Minibinder mutations against the Tir chaperone CesT

The target is the Tir chaperone protein (CesT) from Variovorax.

Target sequence: MSEARSPWREQFIDLALELRRQAGKPAASFQDAPDAPIGMKFHLDGVLFQVTHLDGTGTAADRFLLRCHFGPMPADQMDDALEQALSLNLGMARSGSGVLGIDESLDHLVYSCFVSLRGATHENISEALGDLARLAHEWRAAHAVTLH

Starting binder sequence: SNPSELFMKEVKKKIREGLKNGDFKNADELIDYIKNKAKELGHEIDPEEVDALKRLLKRIAAEPDVKKDPEIMEQIEIMLKGLDKLLKIVKAQ

Structure prediction before any mutation:
């Protein structure tokens, strides 16, 4: 008999499915994988987001990992893009736990942070995603100009 | 293991080997391989993954030794056509 999902995992699943529904994607089910990370991807305003719950494998069940893909690293201007990303990363450190990094699979600049499930609603998470999507579009526009 | 990371790693490896060996005769063979690999891993293909594979091929095509090799360039063109078709399929999901 598989064990029942934790309350935090159930809350994460409900939140993630609602975010996916609002992004216009069909409903999906999560595999019932005990103690394994679960997550899903979706797009908001043309920006790729990933949400992952690490319960059973990690350090905190009351939070989930949020990743926002700002966009591809520009091959022609890699040094400038890396310098700008490091400057942004330093500025973002003031507010806590988020970091900018590179996703090796996509060669994307990605913002990663842990988000508390305590008091999380689809409304307040959707607002934060909208703010990140706007930043991602600003990054993309700046590098389209730079790549000329 | 993370199915998305494993999917991309396996597909990138197959693309590099396929360029060397001439593995794909047409665009549909590449599409079928990628879709079957995604199914094997329980992975839903993202448009960003297809775009990243296209960027990989374009970067390879820019290498001086590759530009001079018409057989490799033909394989790159076949694969890019396959990825363009796959991108349309994935975006329609």
């Amino acid at each position: 008999m598989s064990e029942a999902r934790s309350p935090w995992r159930e809350q994460f699943i409900d939140l993630a499915l609602e975010l996916r529904r609002q992004a216009g994607k069909p409903a999906a089910s999560f595999q019932d994988a005990p103690d394994a990370p679960i997550g899903m991807k979706f797009h908001l305003d043309g920006v790729l987001f990933q949400v992952t719950h690490l319960d059973g494998t990690g350090t905190a069940a009351d939070r989930f990992l949020l990743r926002c893909h700002f966009g591809p690293m520009p091959a022609d201007q890699m040094d400038d893009a890396l310098e700008q990303a490091l400057s942004l990363n330093l500025g973002m450190a003031r507010s806590g736990s988020g970091v900018l990094g590179i996703d090796e699979s996509l060669d994307h600049l990605v913002y990663s942070c842990f988000v508390s499930l305590r008091g999380a609603t689809h409304e307040n998470i959707s607002e934060a995603l909208g703010d990140l999507a706007r930043l991602a579009h600003e990054w993309r526009a700046a590098h389209a100009v730079t790549l000329h | 293991s993370n199915p998305s990371e494993l999917f991309m790693k396996e597909v990138k490896k197959k693309i590099r080997e396929g360029l060397k060996n001439g593995d794909f005769k047409n665009a549909d063979e590449l599409i079928d391989y990628i879709k079957n690999k995604a199914k094997e891993l329980g992975h839903e293909i993202d448009p960003e993954e297809v775009d990243a594979l296209k960027r990989l091929l374009k970067r390879i095509a820019a290498e001086p030794d590759v530009k001079k090799d018409p057989e490799i360039m033909e394989q790159i063109e076949i694969m890019l056509k396959g990825l363009d078709k796959l991108l349309k399929i994935v975006k329609a999901q």

Every structure and outcome described here is computed, and none has been measured.

1. The first mutant has glutamate in place of Met8, a first-helix residue that rests against target Ser105. It ranks far lower than the starting design, which remains the reference for comparison. No reliable bound arrangement emerges, perhaps because a charged group is costly to desolvate where methionine fitted.

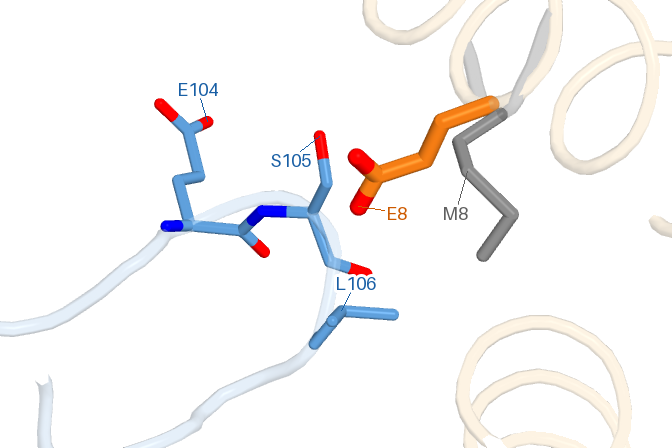
Glutamate in place of Met8, overlaid on the reference pose near target Glu104, Ser105 and Leu106, with the old side chain gray, the new one orange and target residues blue. These views use one predicted model apiece and draw its polar contacts as dashes; a bond that most other predictions lack is treated as absent in the text.

2. This mutant has glutamine in place of Lys12 and aspartate in place of Glu48. Lys12 hydrogen-bonds to the backbone of target Ser105, while Glu48, in the third helix, hydrogen-bonds to target His43 and lies against His43, Leu48, Leu106 and His108. The calculation disfavors the pair, and the reference stays. Docking becomes uncertain. Both side chains are shorter, and either may fail to reach its partner.

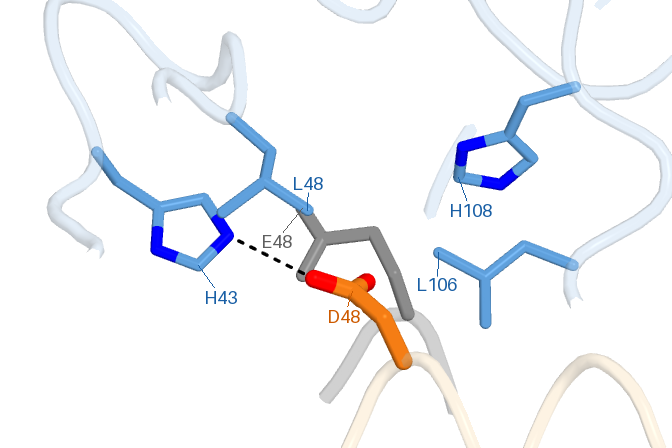
Aspartate in place of Glu48, with target His43, Leu48, Leu106 and His108.

3. Here the binder carries arginine in place of Lys12, methionine in place of Arg55 and histidine in place of Arg59. Lys12 bonds to the target's Ser105 backbone, Arg55 lies on target Pro72 and bonds to the Leu106 backbone, and Arg59 grazes target Asp107. The mutant ranks far lower and is dropped. Its placement is unresolved. Methionine cannot supply arginine's hydrogen bond, though any of the three mutations could be responsible.

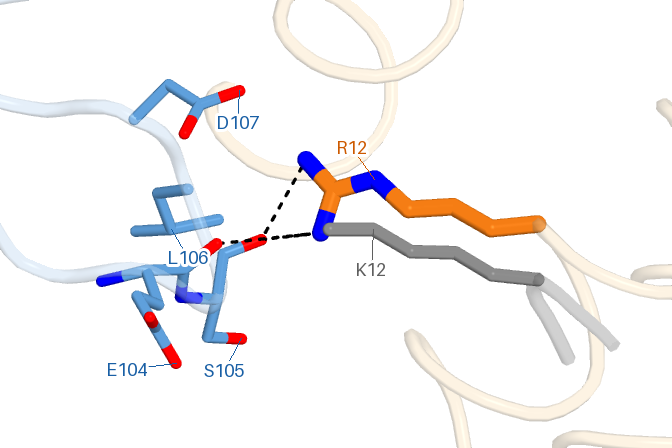
Arginine in place of Lys12, with target residues Glu104 through Asp107.

4. Asparagine in place of Met8 accompanies valine in place of Leu53. Met8 touches target Ser105, and Leu53 has no persistent target contact. Together they are predicted to destabilize the complex greatly, so neither is kept. No dependable pose results. As with glutamate, a polar group may suit position 8 poorly, but valine could also weaken the third helix.

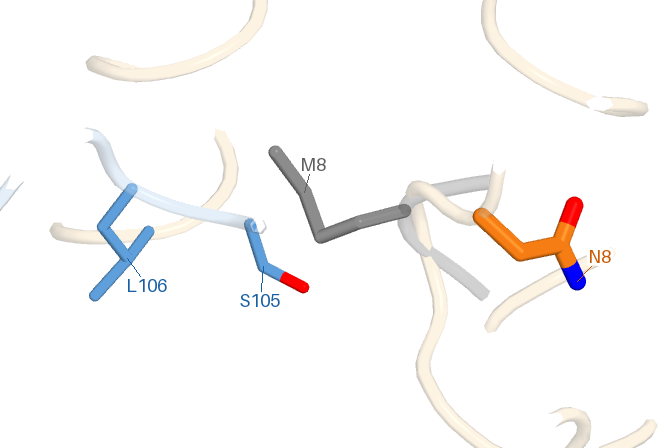
Asparagine in place of Met8, overlaid on the reference pose near target Ser105 and Leu106.

5. The single mutation is methionine in place of Asp46, a loop residue that forms a salt bridge with target Lys41. The calculation favors it, and it becomes the reference. Met46 now lies against Lys41, while binder Glu48 loses contact with target Leu106. Lysine has a long hydrocarbon stem, and covering it may be worth more here than an exposed charge pair.

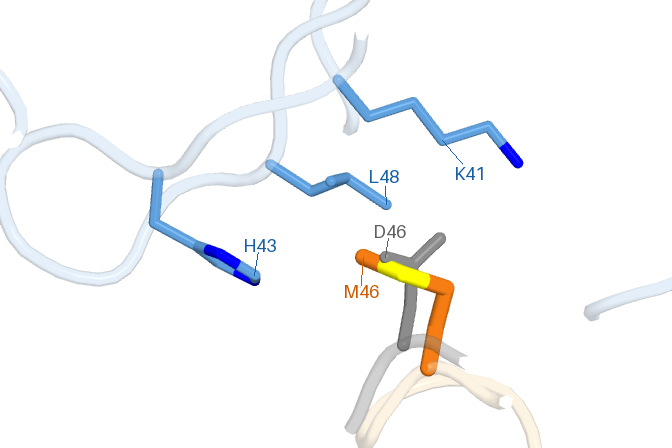
Methionine in place of Asp46, with target Lys41, His43 and Leu48.

6. This mutant combines asparagine in place of Gly42, in a loop, with leucine in place of Lys91, in the last helix. Neither original residue consistently touches the target. It ranks higher, and both mutations carry forward. The new residues make no steady contact either, but binder Leu87 now meets target His148. The benefit may be indirect and cannot be assigned to either mutation.

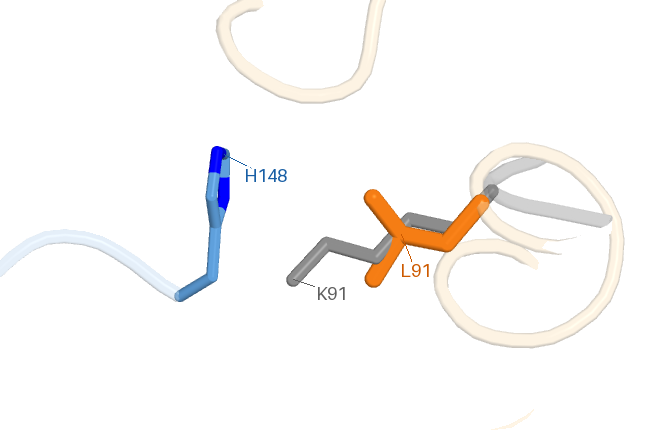
Leucine in place of Lys91, with target His148.

7. Early in the first helix comes aspartate in place of Ser4, which hydrogen-bonds to target Lys41. The mutation is predicted to stabilize the complex and joins the reference. Asp4 turns the hydrogen bond into a salt bridge, plausibly giving Lys41 back the acidic partner it lost at binder position 46.

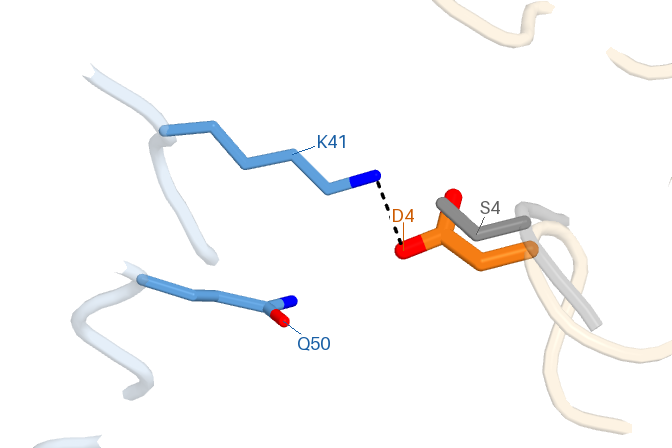
Aspartate in place of Ser4, with target Lys41 and Gln50.

8. The mutations are serine in place of Asp4, the salt-bridge partner of target Lys41, and methionine in place of Leu91, which brushes target His148. This mutant ranks lower, leaving the reference unchanged. Met91 makes fuller contact with His148, but Ser4 offers Lys41 only a hydrogen bond. Given the previous mutant, the missing charge is the likelier cause.

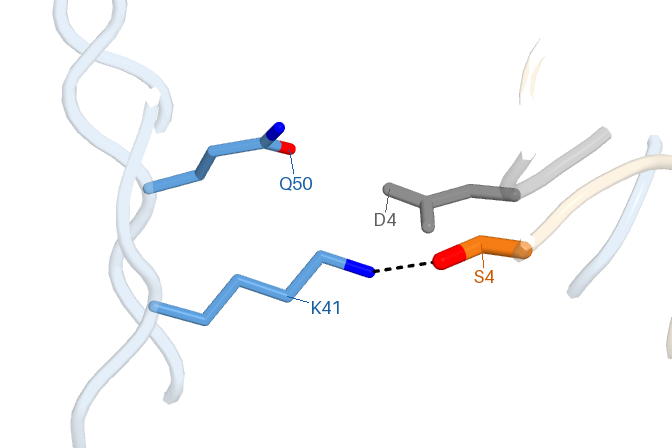
Serine in place of Asp4, with target Lys41 and Gln50.

9. This mutant has alanine in place of Asn42, lysine in place of Glu48 and valine in place of Arg55. Asn42 has no regular target partner, Glu48 bonds to target His43 beside Leu48 and His108, and Arg55 engages target Pro72 and the Leu106 backbone. The set is strongly disfavored by the calculation and discarded. The binder finds no convincing position, possibly because two hydrogen bonds are forfeited at once.

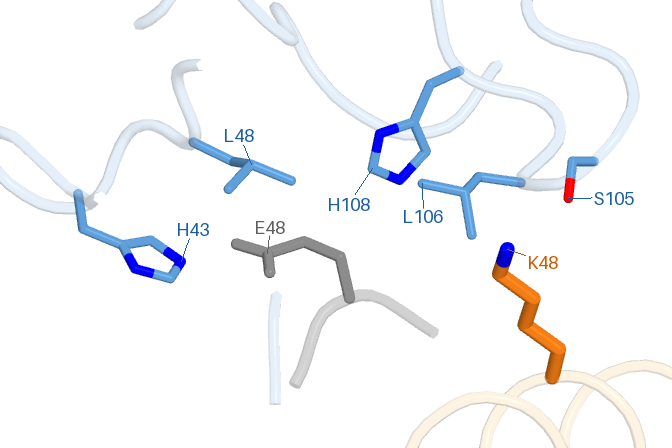
Lysine in place of Glu48, overlaid on the reference pose near target His43, Leu48, Leu106 and His108.

10. The binder takes glutamine in place of Glu5, phenylalanine in place of Lys12 and lysine in place of Pro47. Glu5 makes no lasting contact, Lys12 bonds to the target's Ser105 backbone, and Pro47 touches target His43 and His148. The result ranks far lower, and the reference holds. Although binder Met8 picks up contact with Ser105, Phe12 only skims that residue and Lys47 only skims His43. The lost hydrogen bond and lost proline packing may both matter.

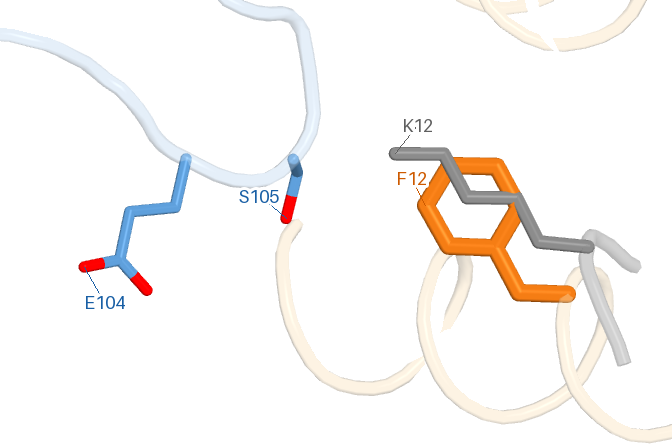
Phenylalanine in place of Lys12, with target Glu104 and Ser105.

11. The mutation is lysine in place of Glu71, a last-helix residue without steady target contact. The ranking is essentially unchanged, and the reference keeps glutamate. Lys71 also stays clear of the target, which probably explains why reversing the charge matters so little.

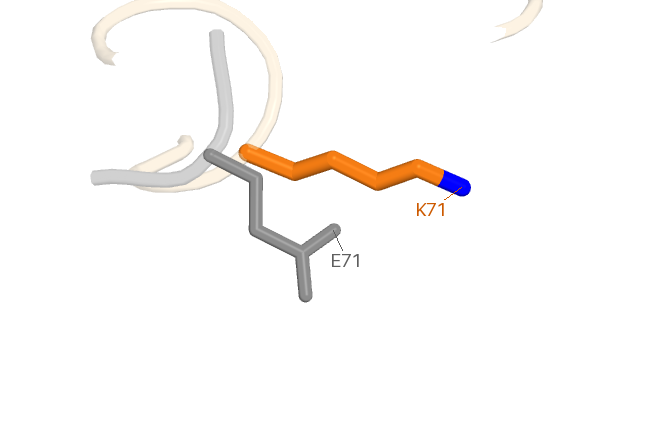
Lysine in place of Glu71, with no target residue near enough to draw.

12. This mutant has isoleucine in place of Val11, leucine in place of Ile45 and phenylalanine in place of Glu49. Of the originals, only Glu49 regularly meets the target, at Leu106. The calculation favors the combination, making it the new reference. Phe49 spans target Lys41 and Leu106, while Ile11 and Leu45 stay off the interface. Binder Asp4 gains packing against Lys41, and Met8 against Ser105 and Leu106. Binder Glu44 loses a salt bridge to target Lys25, and Pro47 leaves target His43. An aromatic ring plausibly suits this nonpolar patch better than a carboxylate, though its contribution is not isolated.

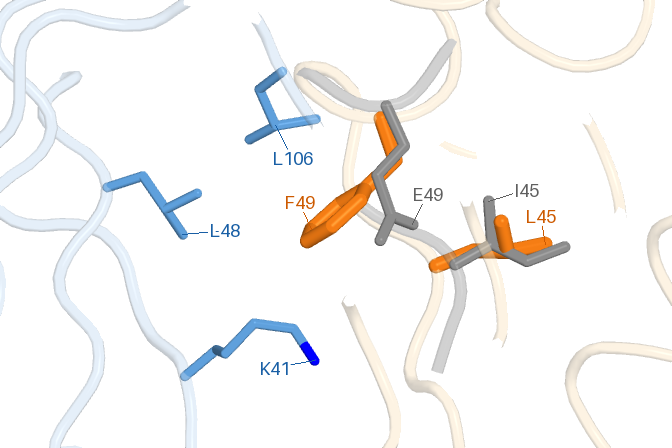
Phenylalanine in place of Glu49 and leucine in place of Ile45, with target Lys41, Leu48 and Leu106.

13. Arginine in place of Glu44 is paired with asparagine in place of Arg59. Loop residue Glu44 forms a salt bridge with target Arg20 and a backbone hydrogen bond with Lys41, and Arg59 now pairs with target Asp107. A large destabilization of the complex is predicted, so the reference stands. The binding mode is unclear. Neither replacement can preserve its salt bridge, and Arg44 may repel Arg20.

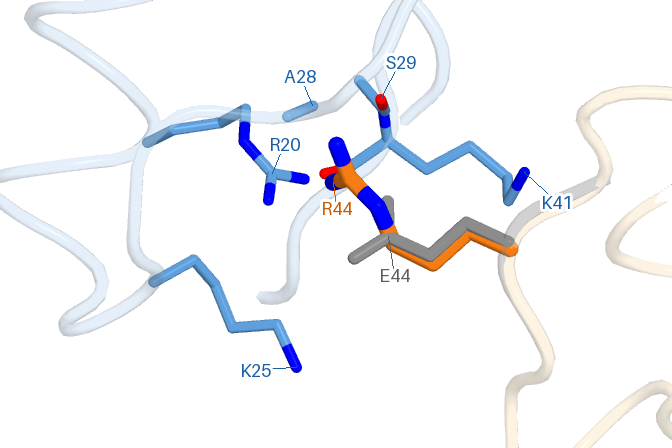
Arginine in place of Glu44, overlaid on the reference pose near target Arg20, Lys25 and Lys41.

14. The mutant has phenylalanine in place of Arg55, which rests on target Pro72 and hydrogen-bonds to the Leu106 backbone. It ranks far lower and is set aside. Phe55 still covers Pro72 but loses the hydrogen bond, and binder Lys12 loses its own to the target's Glu104 backbone. Packing alone appears insufficient, consistent with the mutants carrying methionine or valine here.

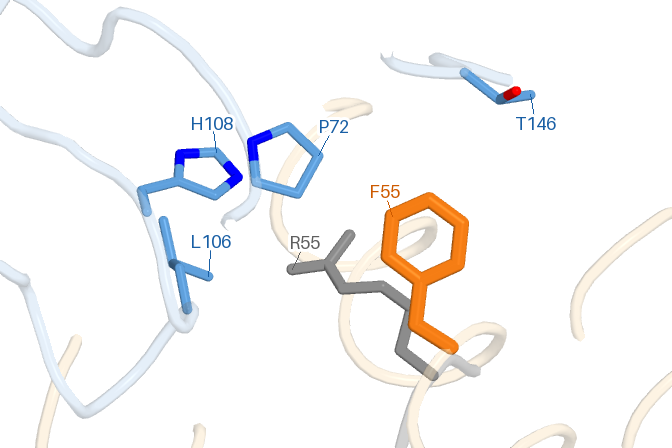
Phenylalanine in place of Arg55, with target Pro72, Leu106 and His108.

15. Next is glutamate in place of Asp4, which packs against target Lys41, pairs with its charge and hydrogen-bonds to target Gln50. The calculation disfavors this mutation, so aspartate stays. Glu4 retains only the salt bridge. Its extra methylene probably moves the carboxylate out of position to serve both partners.

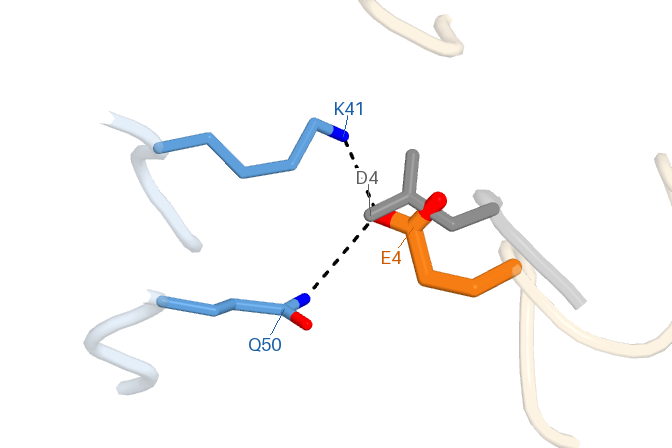
Glutamate in place of Asp4, with target Lys41 and Gln50.

16. This mutant carries arginine in place of Glu48 and alanine in place of Leu87. Glu48 bonds to target His43 and touches Leu48 and His108, while Leu87 lies on target His148. It ranks far below the reference and is not retained. No trustworthy pose is found. Arginine, like lysine, may be ill suited to the histidine site, but the shortened side chain at 87 could also contribute.

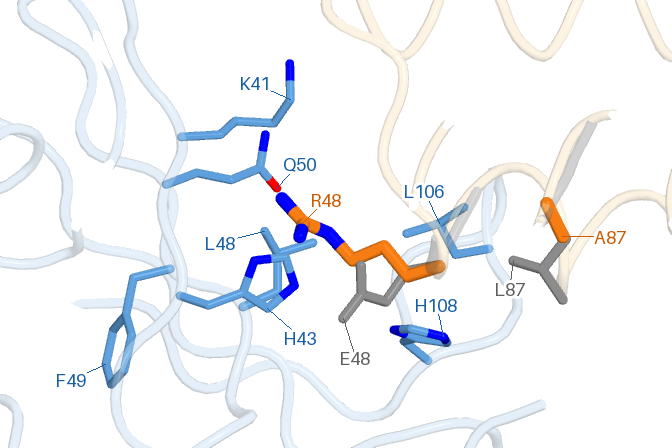
Arginine in place of Glu48, overlaid on the reference pose near target His43, Leu48, Leu106 and His108.

17. The mutation is leucine in place of Ala52, a third-helix residue lying against target Leu106. It is predicted to destabilize the complex substantially, and alanine is kept. Leu52 still touches Leu106, binder Glu48 regains contact there, and Arg55 pairs with target Asp107. However, the first helix loses Asp4's packing on target Lys41, Met8's on Leu106 and Lys12's bond to the Glu104 backbone. The added bulk probably pushes that helix out of its seat.

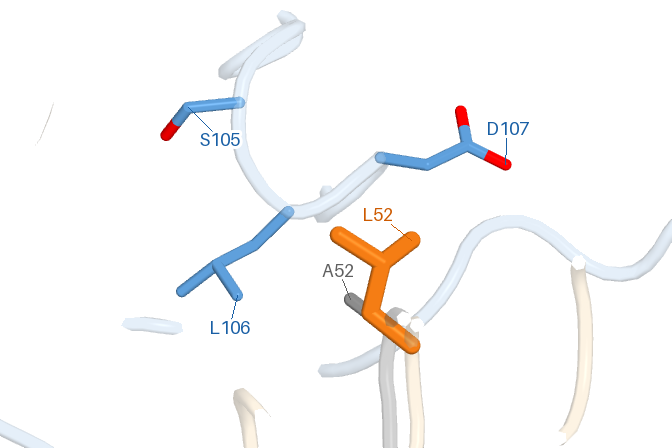
Leucine in place of Ala52, with target Ser105, Leu106 and Asp107.

The best design overall is mutant 12, which ranks far higher than the start and has a confidently predicted interface. It carries Asp4, Ile11, Asn42, Leu45, Met46, Phe49 and Leu91.

Final binder sequence: SNPDELFMKEIKKKIREGLKNGDFKNADELIDYIKNKAKELNHELMPEFVDALKRLLKRIAAEPDVKKDPEIMEQIEIMLKGLDKLLKIVLAQ

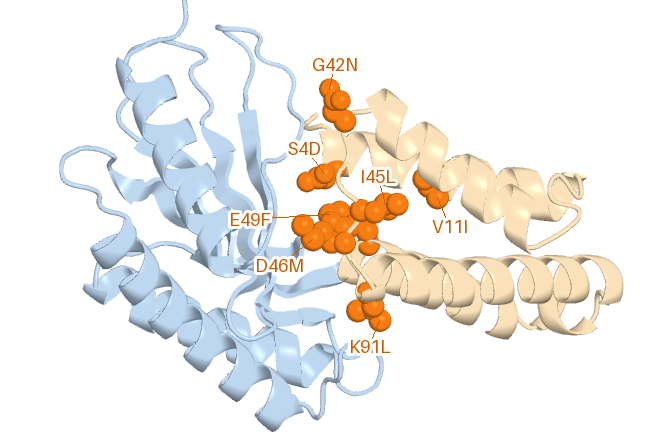
The final complex, with the target pale blue, the binder pale orange and side chains that differ from the start as orange spheres.

The predictions favor a binder that surrounds target Lys41, with a short acid at position 4 that also reaches target Gln50, and nonpolar side chains at 46 and 49. Around target Ser105 and Leu106, they favor methionine at binder position 8 and a small residue at 52. The target backbone from Glu104 to Leu106 appears to want long hydrogen-bond donors, supplied by Arg55 and Lys12.

The modelled interface also uses binder Glu48 at target His43, salt bridges from binder Glu44 to target Arg20 and from binder Arg59 to target Asp107, and binder Asp51 and Leu87 at target His148. Asp51 is never varied, and positions 12, 44, 48, 59 and 87 change only alongside others, so their individual importance is less certain.

The calculations argue against polar residues at 8, bulk at 52, nonpolar residues at 55, serine or glutamate at 4 and, more tentatively, positive charge at 44 or 48.